# Antibody Fv design against a bacterial DUF4242 domain-containing protein

Target, a bacterial DUF4242 domain-containing protein: MFITIEHQIHDSAGFQQCAERVFPLPEALHVHQFLPAEDLSRAVCLYEAPSIDRLRDYLDPLLGQTSTQRYFPVAEAHAIGLPMQQLA

Starting Fv (heavy chain H:, light chain L:, each numbered sequentially): VH: QVQLQQSGPRLVRPSQTLSLTCAISGDSLKIFLASWSWIRQSPSRGLEWLGRTFYASDWHNDYAVSVKSRITVNPDTSRNQFTLQLNSVTPEDTALYYCARYAVPIDGQPRPGIDYWGQGTLVTVSS VL: QSALTQPASVSGSPGQSITISCTGTSSDVEDPRAVNWYQQHPDKAPKVLLYEVSKRASGVSSRFSGSKSGNTASLTISGLQAEDQADYHCSSRGTDTFLVFGGGTKLTVL

This is the structural model for those sequences.
Amino acid sequence: MFITIEHQIHDSAGFQQCAERVFPLPEALHVHQFLPAEDLSRAVCLYEAPSIDRLRDYLDPLLGQTSTQRYFPVAEAHAIGLPMQQLA
Amino acid sequence: QVQLQQSGPRLVRPSQTLSLTCAISGDSLKIFLASWSWIRQSPSRGLEWLGRTFYASDWHNDYAVSVKSRITVNPDTSRNQFTLQLNSVTPEDTALYYCARYAVPIDGQPRPGIDYWGQGTLVTVSS
Amino acid sequence: QSALTQPASVSGSPGQSITISCTGTSSDVEDPRAVNWYQQHPDKAPKVLLYEVSKRASGVSSRFSGSKSGNTASLTISGLQAEDQADYHCSSRGTDTFLVFGGGTKLTVL
């Protein structure tokens, strides 16, 4: 499923260092977009994952010291510009 | 196409400061999820990461513990370049010095860690 | 001592397969899944071959493959060619240092 993440970033340098540790992603998780604000105070990501819980369980421990993540599922039937699905 | 072009003196005397410059073309120094590193190579130690600068709303640095007391890496956004300064050098600092870009891998186009290297500068530290 | 241990040299004949090992300690390596491999020809800067253990960089032949078992990553070159004669370096993220490298392996072809 496609999942949007809104990152509210309170430690910009720490966020970059933590983001380096996000990779490699587990095989079931894929990131398609990373859209940071110019001041890096926030960012929006598009992920593909089996569930929000699987994605949150991976990302929150790695990023939670430097940002607050909010997850919501994409309404795929109404979405424009979704990438091709990854083959697992 | 991204290119990293190094410049600086090749001979430095002991106790002096080693200074090198890396000029970037084909991309901006101010890119999120990338960092700009100095790496050196010697026969006795192989490749050794020294430090980096990166932009995350402001400029930040990260240095190897072994050189942390002597190193400075500075960005220069107006010239799209970054510099290495290594103070109080000894003959053990003799090495081939590289600048490099580290990029975080993201789906789509793979960004495979250190994706661009400068041409290298052999710096000799001797009397 | 390097945080990652590689053999100093490896040799093989054209057409053979060879494997180069890269072994880290758990105390010096932050994430063994983040192993990269670099090829370096004489008088040239290194260039990335593999990242994230087994993923090939753009333009890298499928003759180059990577794997990991425990704390040891491996680079395998199949169908060995004269142009493969080079130094090979492994790298990972370190616990106290952003990047750590192996000591390098000199591959000799014939």
């Amino acid at each position: 499923m496609f999942i949007t993440i809104e990152h509210q970033i309170h430690d910009s340098a720490g966020f970059q260092q933590c983001a380096e540790r996000v990779f490699p992603l587990p095989e079931a998780l894929h990131v398609h977009q990373f859209l940071p604000a110019e001041d890096l105070s926030r960012a929006v990501c598009l992920y593909e994952a089996p569930s929000i819980d699987r994605l949150r369980d991976y990302l929150d421990p790695l990023l939670g010291q430097t940002s607050t993540q909010r997850y919501f599922p994409v309404a795929e039937a109404h979405a424009i510009g979704l990438p091709m699905q990854q083959l697992a | 196409q991204v290119q990293l072009q190094q410049s600086g003196p090749r001979l430095v005397r002991p106790s002096q400061t080693l200074s090198l410059t890396c000029a970037i073309s084909g991309d901006s120094l101010k890119i999120f999820l990338a960092s700009w590193s100095w790496i050196r190579q010697s026969p006795s130690r192989g490749l050794e990461w020294l430090g980096r600068t990166f932009y995350a709303s402001d400029w930040h640095n990260d240095y190897a513990v072994s050189v942390k007391s002597r190193i400075t890496v500075n960005p220069d956004t107006s010239r799209n370049q970054f510099t290495l300064q290594l103070n109080s050098v000894t003959p053990e600092d003799t090495a081939l010095y590289y600048c490099a870009r580290y990029a975080v891998p993201i789906d789509g186009q793979p960004r495979p860690g250190i994706d661009y290297w400068g041409q290298g500068t052999l710096v000799t530290v001797s009397s | 001592q390097s945080a990652l241990t590689q053999p100093a040299s490896v040799s093989g004949s054209p057409g053979q397969s060879i494997t180069i090992s890269c072994t880290g300690t758990s105390s010096d390596v932050e994430d063994p899944r983040a192993v990269n491999w670099y090829q370096q020809h004489p008088d040239k800067a290194p260039k990335v071959l593999l990242y994230e253990v087994s993923k090939r960089a753009s333009g890298v032949s499928s003759r180059f493959s990577g794997s990991k078992s425990g704390n040891t990553a491996s680079l395998t070159i199949s169908g060995l060619q004269a142009e493969d004669q080079a130094d090979y370096h492994c790298s990972s993220r370190g616990t106290d240092t952003f990047l750590v490298f192996g000591g390098g392996t000199k591959l000799t072809v014939l």

All structures and outcomes here come from computational prediction, and none has been measured in a laboratory.

## CDR-H2 and CDR-L1 contacts

Candidate 1 changes H:alanine 56 to isoleucine and is predicted to bind worse than the starting design. Alanine rests against target Ser12, while isoleucine also reaches target Gln16 and Leu40. Elsewhere, H:Ile106 gains Phe23 and H:Leu33 loses Phe34 (unprefixed residues always belong to the target). The branched side chain may add contacts at the cost of the neighboring loop's fit.

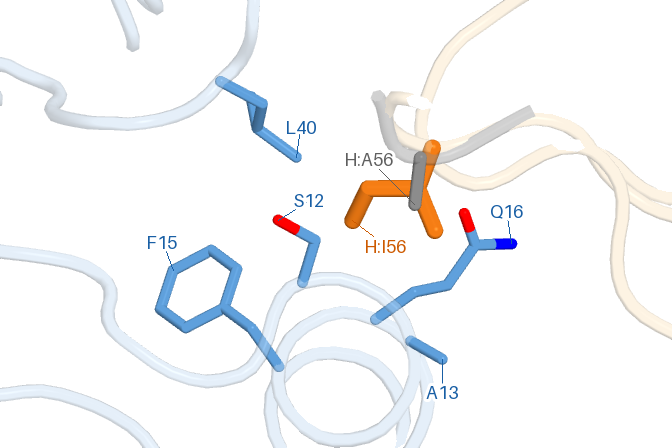
H:alanine 56 to isoleucine, with the old side chain gray, the new one orange, and target residues including Ser12, Gln16 and Leu40 blue. The close-ups each come from a single predicted structure, whose polar contacts are dashed; only those that persist from model to model count as bonds in the text.

Candidate 2, L:arginine 33 to valine, leaves predicted binding about the same. Valine still lies against Pro24 but cannot make arginine's hydrogen bond to that residue's backbone, which suggests the bond contributes little. The starting Fv remains the working design.

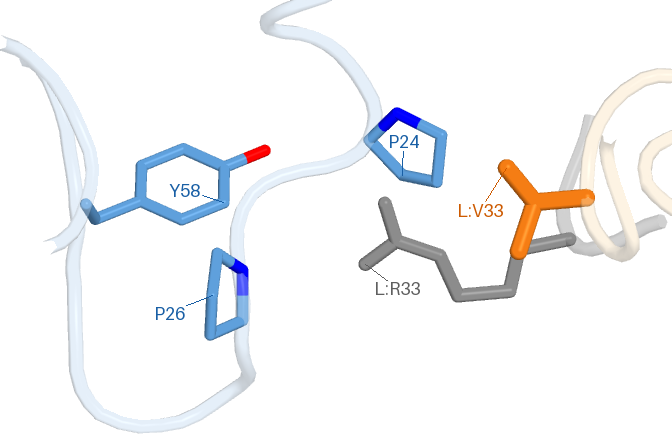
L:arginine 33 to valine, with target Pro24, Pro26 and Tyr58.

## The heavy-chain loops

Candidate 3 takes H:proline 112 to isoleucine, which is predicted to strengthen binding. Neither residue has a steady target contact at this stage, so contacts do not explain the gain, although removing proline's ring could let CDR-H3 settle differently. This becomes the working design.

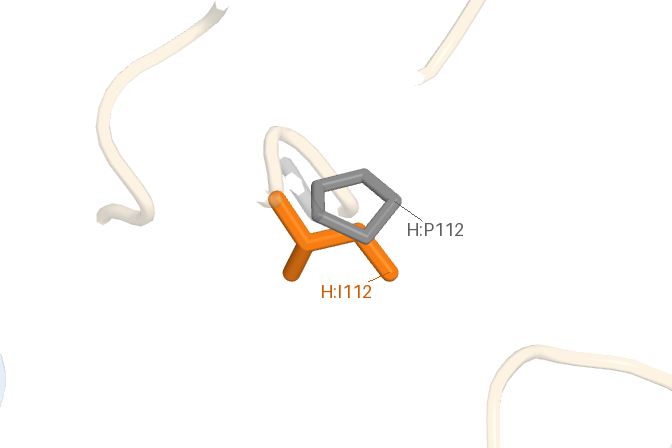
H:proline 112 to isoleucine, with no target residue near enough to draw.

Candidate 4 combines H:tyrosine 55 to tryptophan, H:serine 57 to glycine and H:proline 105 to isoleucine, and is predicted to bind better. Either aromatic ring at H:55 only grazes Gln16. Glycine gives up serine's hydrogen bonds to Ser12 and the Asp39 backbone, and H:Ile105 loses proline's contact with Phe23. However, the backbone of H:Ala56 gains a hydrogen bond to Ser12, perhaps because glycine lets the loop turn more easily. No one substitution can be credited, and all three are carried forward.

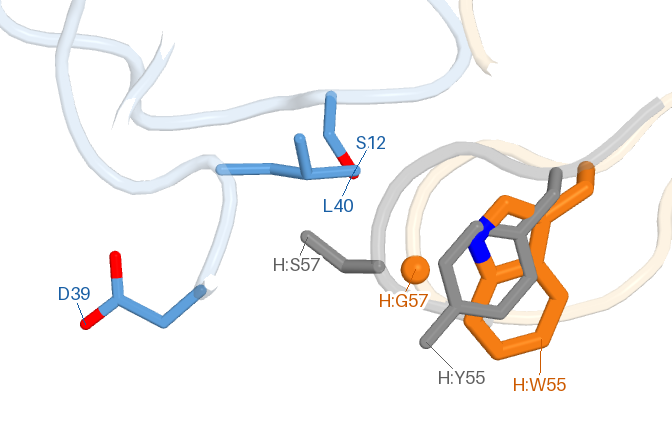
H:serine 57 to glycine and H:tyrosine 55 to tryptophan, with target Ser12, Asp39 and Leu40.

With H:alanine 34 to valine, candidate 5 is predicted to bind much as before. The hydrogen bond to Gln16 comes from the binder's backbone and survives the larger side chain, which adds no contact. Alanine stays.

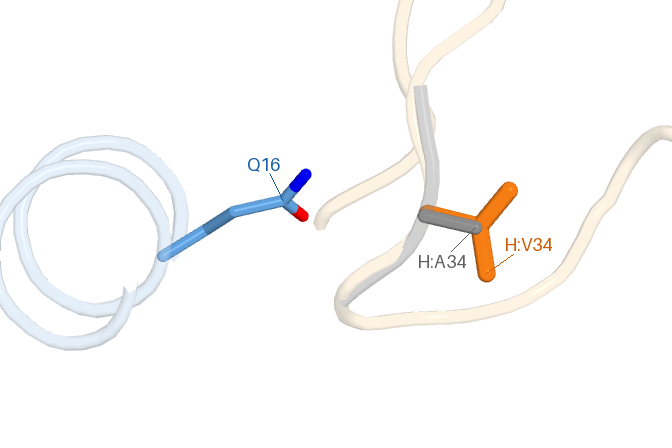
H:alanine 34 to valine, with target Gln16.

Candidate 6 repeats H:alanine 56 to isoleucine, now beside H:Gly57, and is predicted to weaken binding greatly. Isoleucine keeps Ser12 and Ala13 and adds Gln16 and Leu40, but the backbone hydrogen bond to Ser12 disappears. H:Leu33 loses its packing against Gln16, H:Ala34 its bond to that residue, and H:Phe54 its contact with Ala13. The added bulk probably props both loops away from the helix, and it is rejected again.

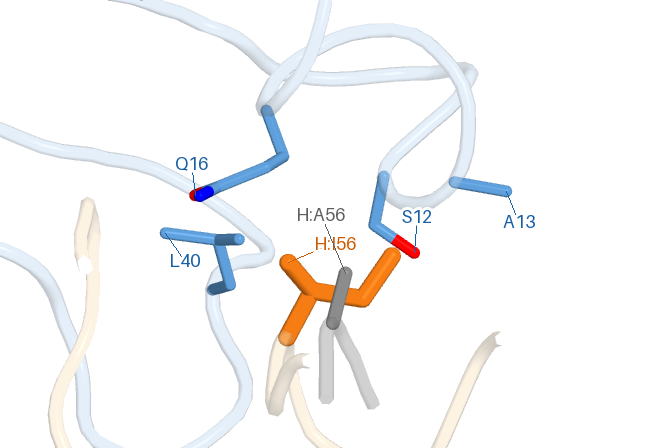
H:alanine 56 to isoleucine, with target Ser12, Ala13, Gln16 and Leu40.

## Around target Arg21 and the CDR-H3 tip

Candidate 7, L:glutamate 30 to aspartate, makes no appreciable difference to predicted binding and is not kept. The shorter acid preserves the salt bridge to Arg21 but no longer packs against it, and L:Phe98 loses Glu20. Neither packing contact appears essential.

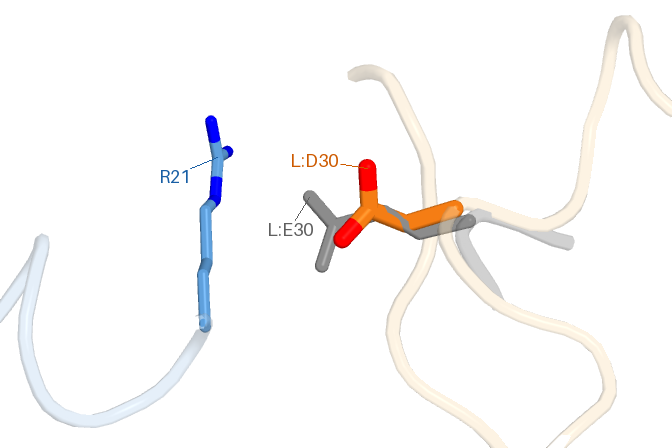
L:glutamate 30 to aspartate, with target Arg21.

Candidate 8 changes H:glycine 108 to proline and is predicted to bind far better. Glycine has no steady contact, and proline only brushes His30 and Gln86. Nearby, H:Pro110 shifts from Phe23 to Leu25, while H:Val104 loses Glu20 and L:Arg33 loses its bond to the Pro24 backbone. Proline restricts a backbone that glycine leaves flexible, so the gain plausibly comes from loop shape. H:Pro108 joins the working design.

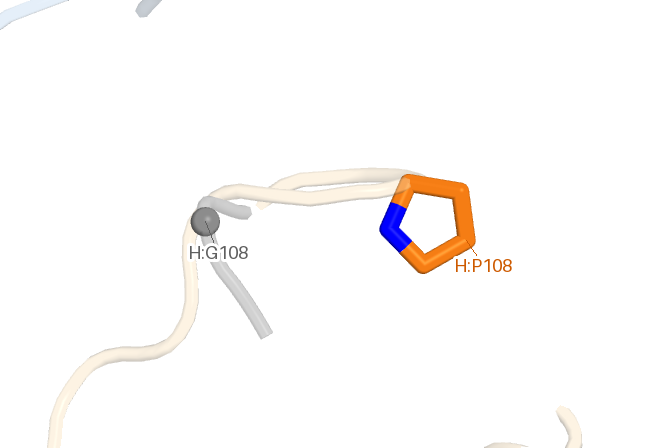
H:glycine 108 to proline, with the old binder laid onto the new pose and no target residue near enough to draw.

Candidate 9 brings together H:serine 35 to glycine, H:isoleucine 106 to glutamate and L:glutamate 30 to tyrosine, and predicted binding is much weaker. None of the new residues holds a target contact. Lost are serine's faint touch on Gln16 and Glu20, isoleucine's packing against His32, and glutamate's packing and salt bridge with Arg21. H:Pro110 also slips from Leu25 back to Phe23. A charge in place of the nonpolar contact at His32 may be costly, but the effects cannot be separated, and the set is dropped.

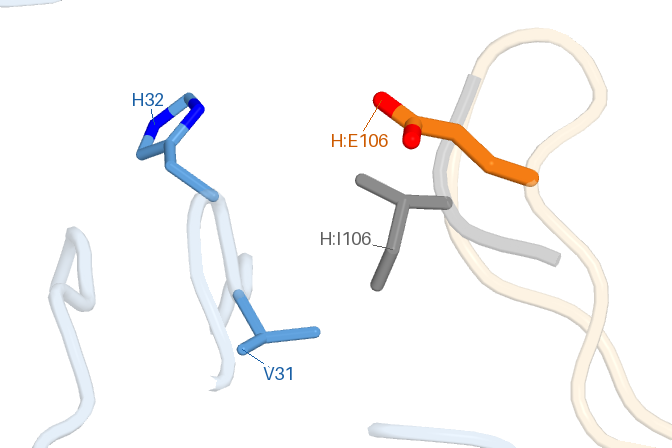
H:isoleucine 106 to glutamate, with target Val31 and His32.

## The target strand around Phe34

In candidate 10, H:leucine 33 to phenylalanine is predicted to weaken binding. The ring keeps leucine's contacts with Gln16 and Phe34 and adds Phe15 and Ala19. However, this position's backbone hydrogen bond to Gln16 is lost, and H:Phe32 leaves Pro36. Fitting the ring seems to displace CDR-H1, so leucine stays.

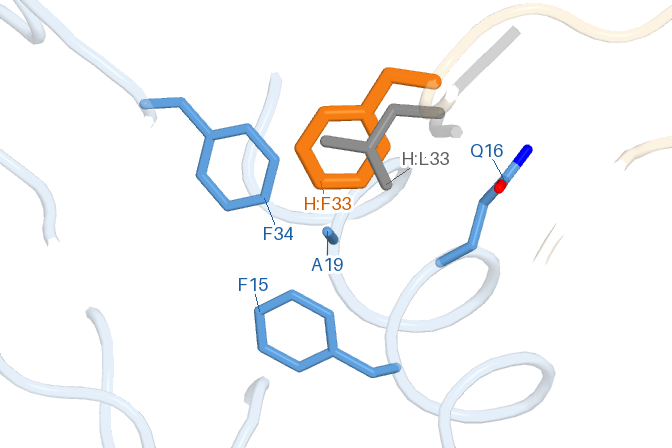
H:leucine 33 to phenylalanine, with target Phe15, Gln16, Ala19 and Phe34.

Candidate 11 carries H:tyrosine 102 to aspartate, H:proline 110 to tryptophan and L:glutamate 30 to tryptophan, and is predicted to bind worse. Where proline meets Leu25, His30 and Val31, H:Trp110 covers Phe23 and the strand from Val31 to Phe34, hydrogen bonding to the Val31 backbone. Against that, H:Asp102 loses tyrosine's contact with Glu20, L:Trp30 loses Arg21, and H:Phe32 comes off Phe15 and Phe34. H:Trp110 may crowd CDR-H1, or Glu20 may repel the new aspartate, but neither effect is isolated. The working design is unchanged.

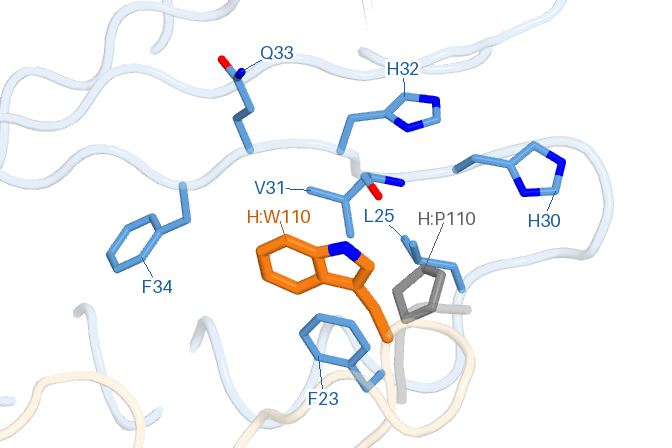
H:proline 110 to tryptophan, with target Phe23, Leu25 and His30 through Phe34.

## Target Glu20, Arg21 and the surrounding loops

Candidate 12, L:glutamate 30 to lysine, is predicted to bind about as well as the working design and is not adopted. Lysine makes no steady contact, so the Arg21 salt bridge is gone, and L:Arg93 now sits near the like charge of Arg21. L:Arg33 and L:Ala34 also leave Pro24. Tolerance of a reversed charge suggests that the bridge is dispensable, and that its loss alone does not explain candidates 9 and 11.

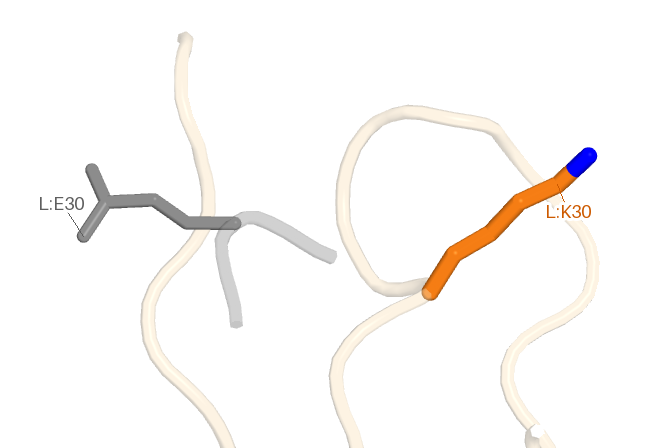
L:glutamate 30 to lysine, with the old binder laid onto the new pose and no target residue in drawing range.

Candidate 13 takes H:isoleucine 112 to arginine and is predicted to bind far worse. In the working design, isoleucine now lies against Glu20 and Phe23. Arginine keeps the Phe23 contact and hydrogen bonds to both residues' backbones, while L:Arg93 loses those same bonds and forms a salt bridge with Glu20 instead. H:Pro110 also leaves Leu25. The new arginine appears to compete for a site that the light chain already serves, and isoleucine is retained.

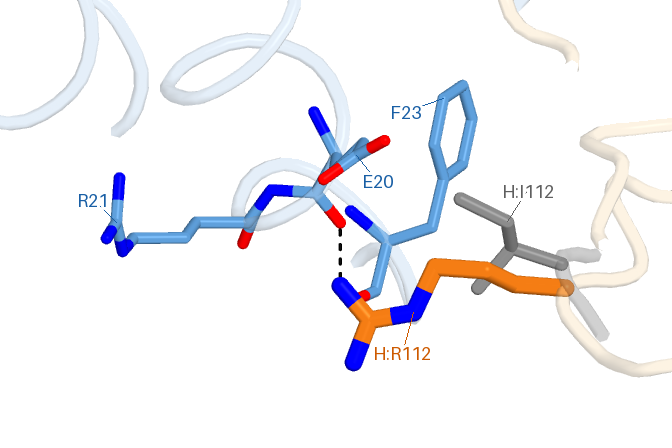
H:isoleucine 112 to arginine, with target Glu20, Arg21 and Phe23.

Candidate 14 combines H:alanine 56 to leucine, H:tyrosine 102 to aspartate and L:arginine 33 to tyrosine, which together are predicted to weaken binding sharply. The original residues contact Ser12 and Ala13, Glu20, and Pro24, respectively. The new complex is too uncertain for its contacts to be read. Crowding at H:56 would agree with both isoleucine results, but remains a guess. None is kept.

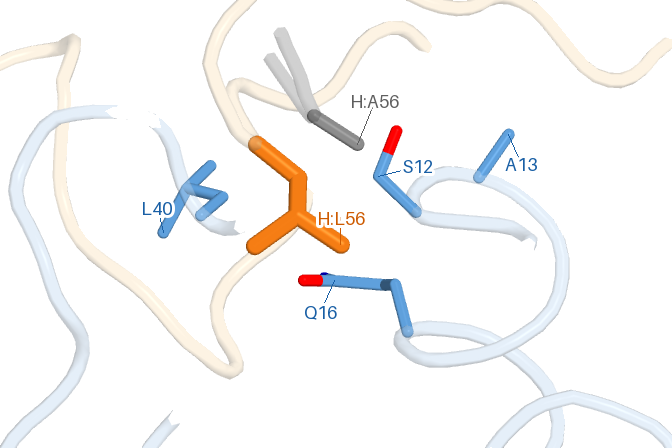
H:alanine 56 to leucine, with target Ser12, Ala13, Gln16 and Leu40.

With H:arginine 52 to glutamate, candidate 15 is predicted to bind worse. The salt bridge to Glu20 disappears and glutamate finds no steady partner, as would be expected of two acids that repel. In CDR-H1, H:Phe32 loses Phe15 and Phe34, and H:Leu33 no longer packs against Gln16. This charge pair seems to matter more than the one at Arg21, and arginine stays.

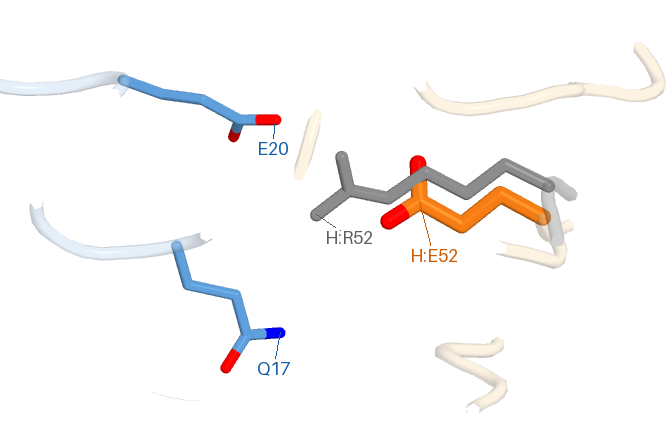
H:arginine 52 to glutamate, with target Gln17 and Glu20.

## The CDR-H3 tip, CDR-H1 and the light-chain edge

Candidate 16 changes H:proline 108 to leucine, and predicted binding falls steeply. Proline's faint contacts with His30 and Gln86 vanish. H:Pro110 returns from Leu25 to Phe23, H:Val104 regains Glu20, and L:Arg33 bonds to the Pro24 backbone again, all as with glycine. Since a tiny residue and a large hydrophobic one give similar arrangements, proline's backbone constraint is the likely source of its benefit. Proline remains.

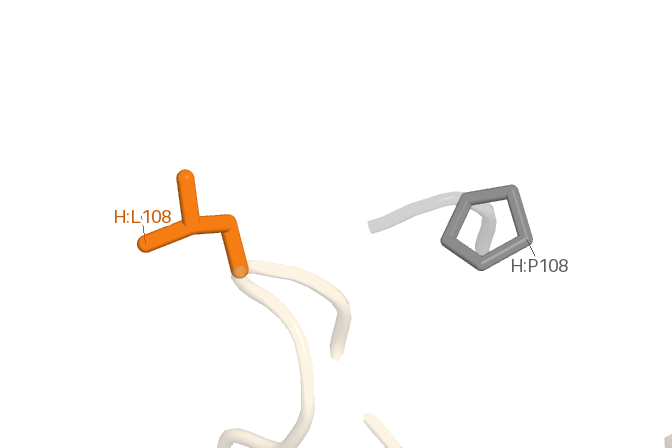
H:proline 108 to leucine, with the old binder laid onto the new pose and no target residue near enough to draw.

Candidate 17 joins H:leucine 33 to threonine, L:aspartate 31 to glutamine and L:glutamate 52 to isoleucine, and is predicted to bind worse. Threonine keeps Phe34 but loses both packing and the backbone bond to Gln16, and H:Ala34 loses its bond there too. L:Gln31 gives up a marginal touch on Phe23 and Pro24, while L:Ile52 keeps Pro24 and adds Phe23. A looser hold on Gln16 is a plausible cause, though it is not isolated. The set is discarded.

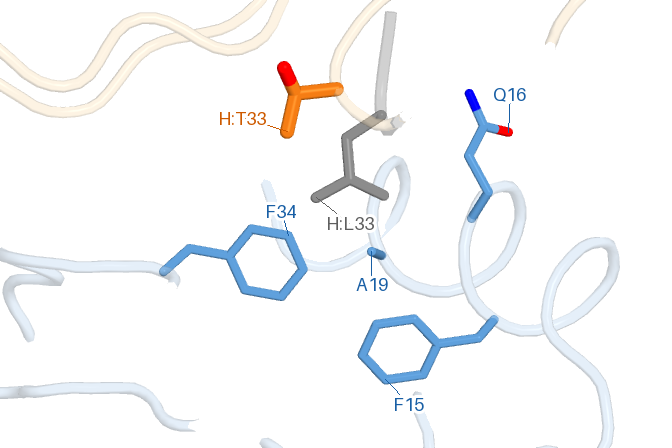
H:leucine 33 to threonine, with target Phe15, Gln16, Ala19 and Phe34.

## The whole interface

The best design is candidate 8, which carries H:Trp55, H:Gly57, H:Ile105, H:Pro108 and H:Ile112. It is predicted to bind far better than the starting Fv, with a confidently modelled interface.

Its sequence: VH: QVQLQQSGPRLVRPSQTLSLTCAISGDSLKIFLASWSWIRQSPSRGLEWLGRTFWAGDWHNDYAVSVKSRITVNPDTSRNQFTLQLNSVTPEDTALYYCARYAVIIDPQPRIGIDYWGQGTLVTVSS VL: QSALTQPASVSGSPGQSITISCTGTSSDVEDPRAVNWYQQHPDKAPKVLLYEVSKRASGVSSRFSGSKSGNTASLTISGLQAEDQADYHCSSRGTDTFLVFGGGTKLTVL

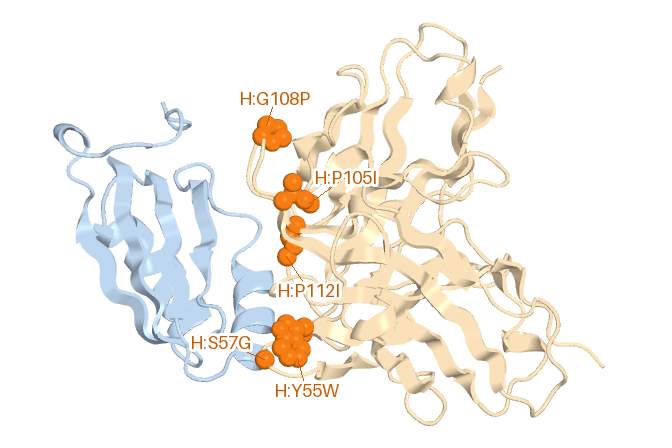
The whole final complex, with the target pale blue, the binder pale orange and side chains that differ from the start as orange spheres.

Along the target helix at Ser12 to Gln17, the predictions favor a close backbone fit. That means small H:Ala56 bonded to Ser12, aromatic H:Phe54 against the helix, and the backbones of H:Leu33 and H:Ala34 bonded to Gln16. Leucine suits H:33 better than phenylalanine, and beside it H:Phe32 covers the hydrophobic patch of Phe15, Phe34, Pro36 and Leu40.

At Glu20 and Phe23, they favor positive H:Arg52 for the salt bridge and nonpolar H:Ile112 for packing, leaving the target backbone to L:Arg93. The favored CDR-H3 has proline at H:108, with H:Pro110 against Leu25, H:Ile106 against His32 and H:Tyr102 against Glu20. Positions L:30, L:33 and H:34 tolerate the single substitutions tried, without gain.

The predictions argue against bulk at H:56, an acid at H:52, arginine at H:112 and replacing H:Pro108. Extra side-chain contacts repeatedly fail to improve predicted binding when existing backbone hydrogen bonds are lost with them.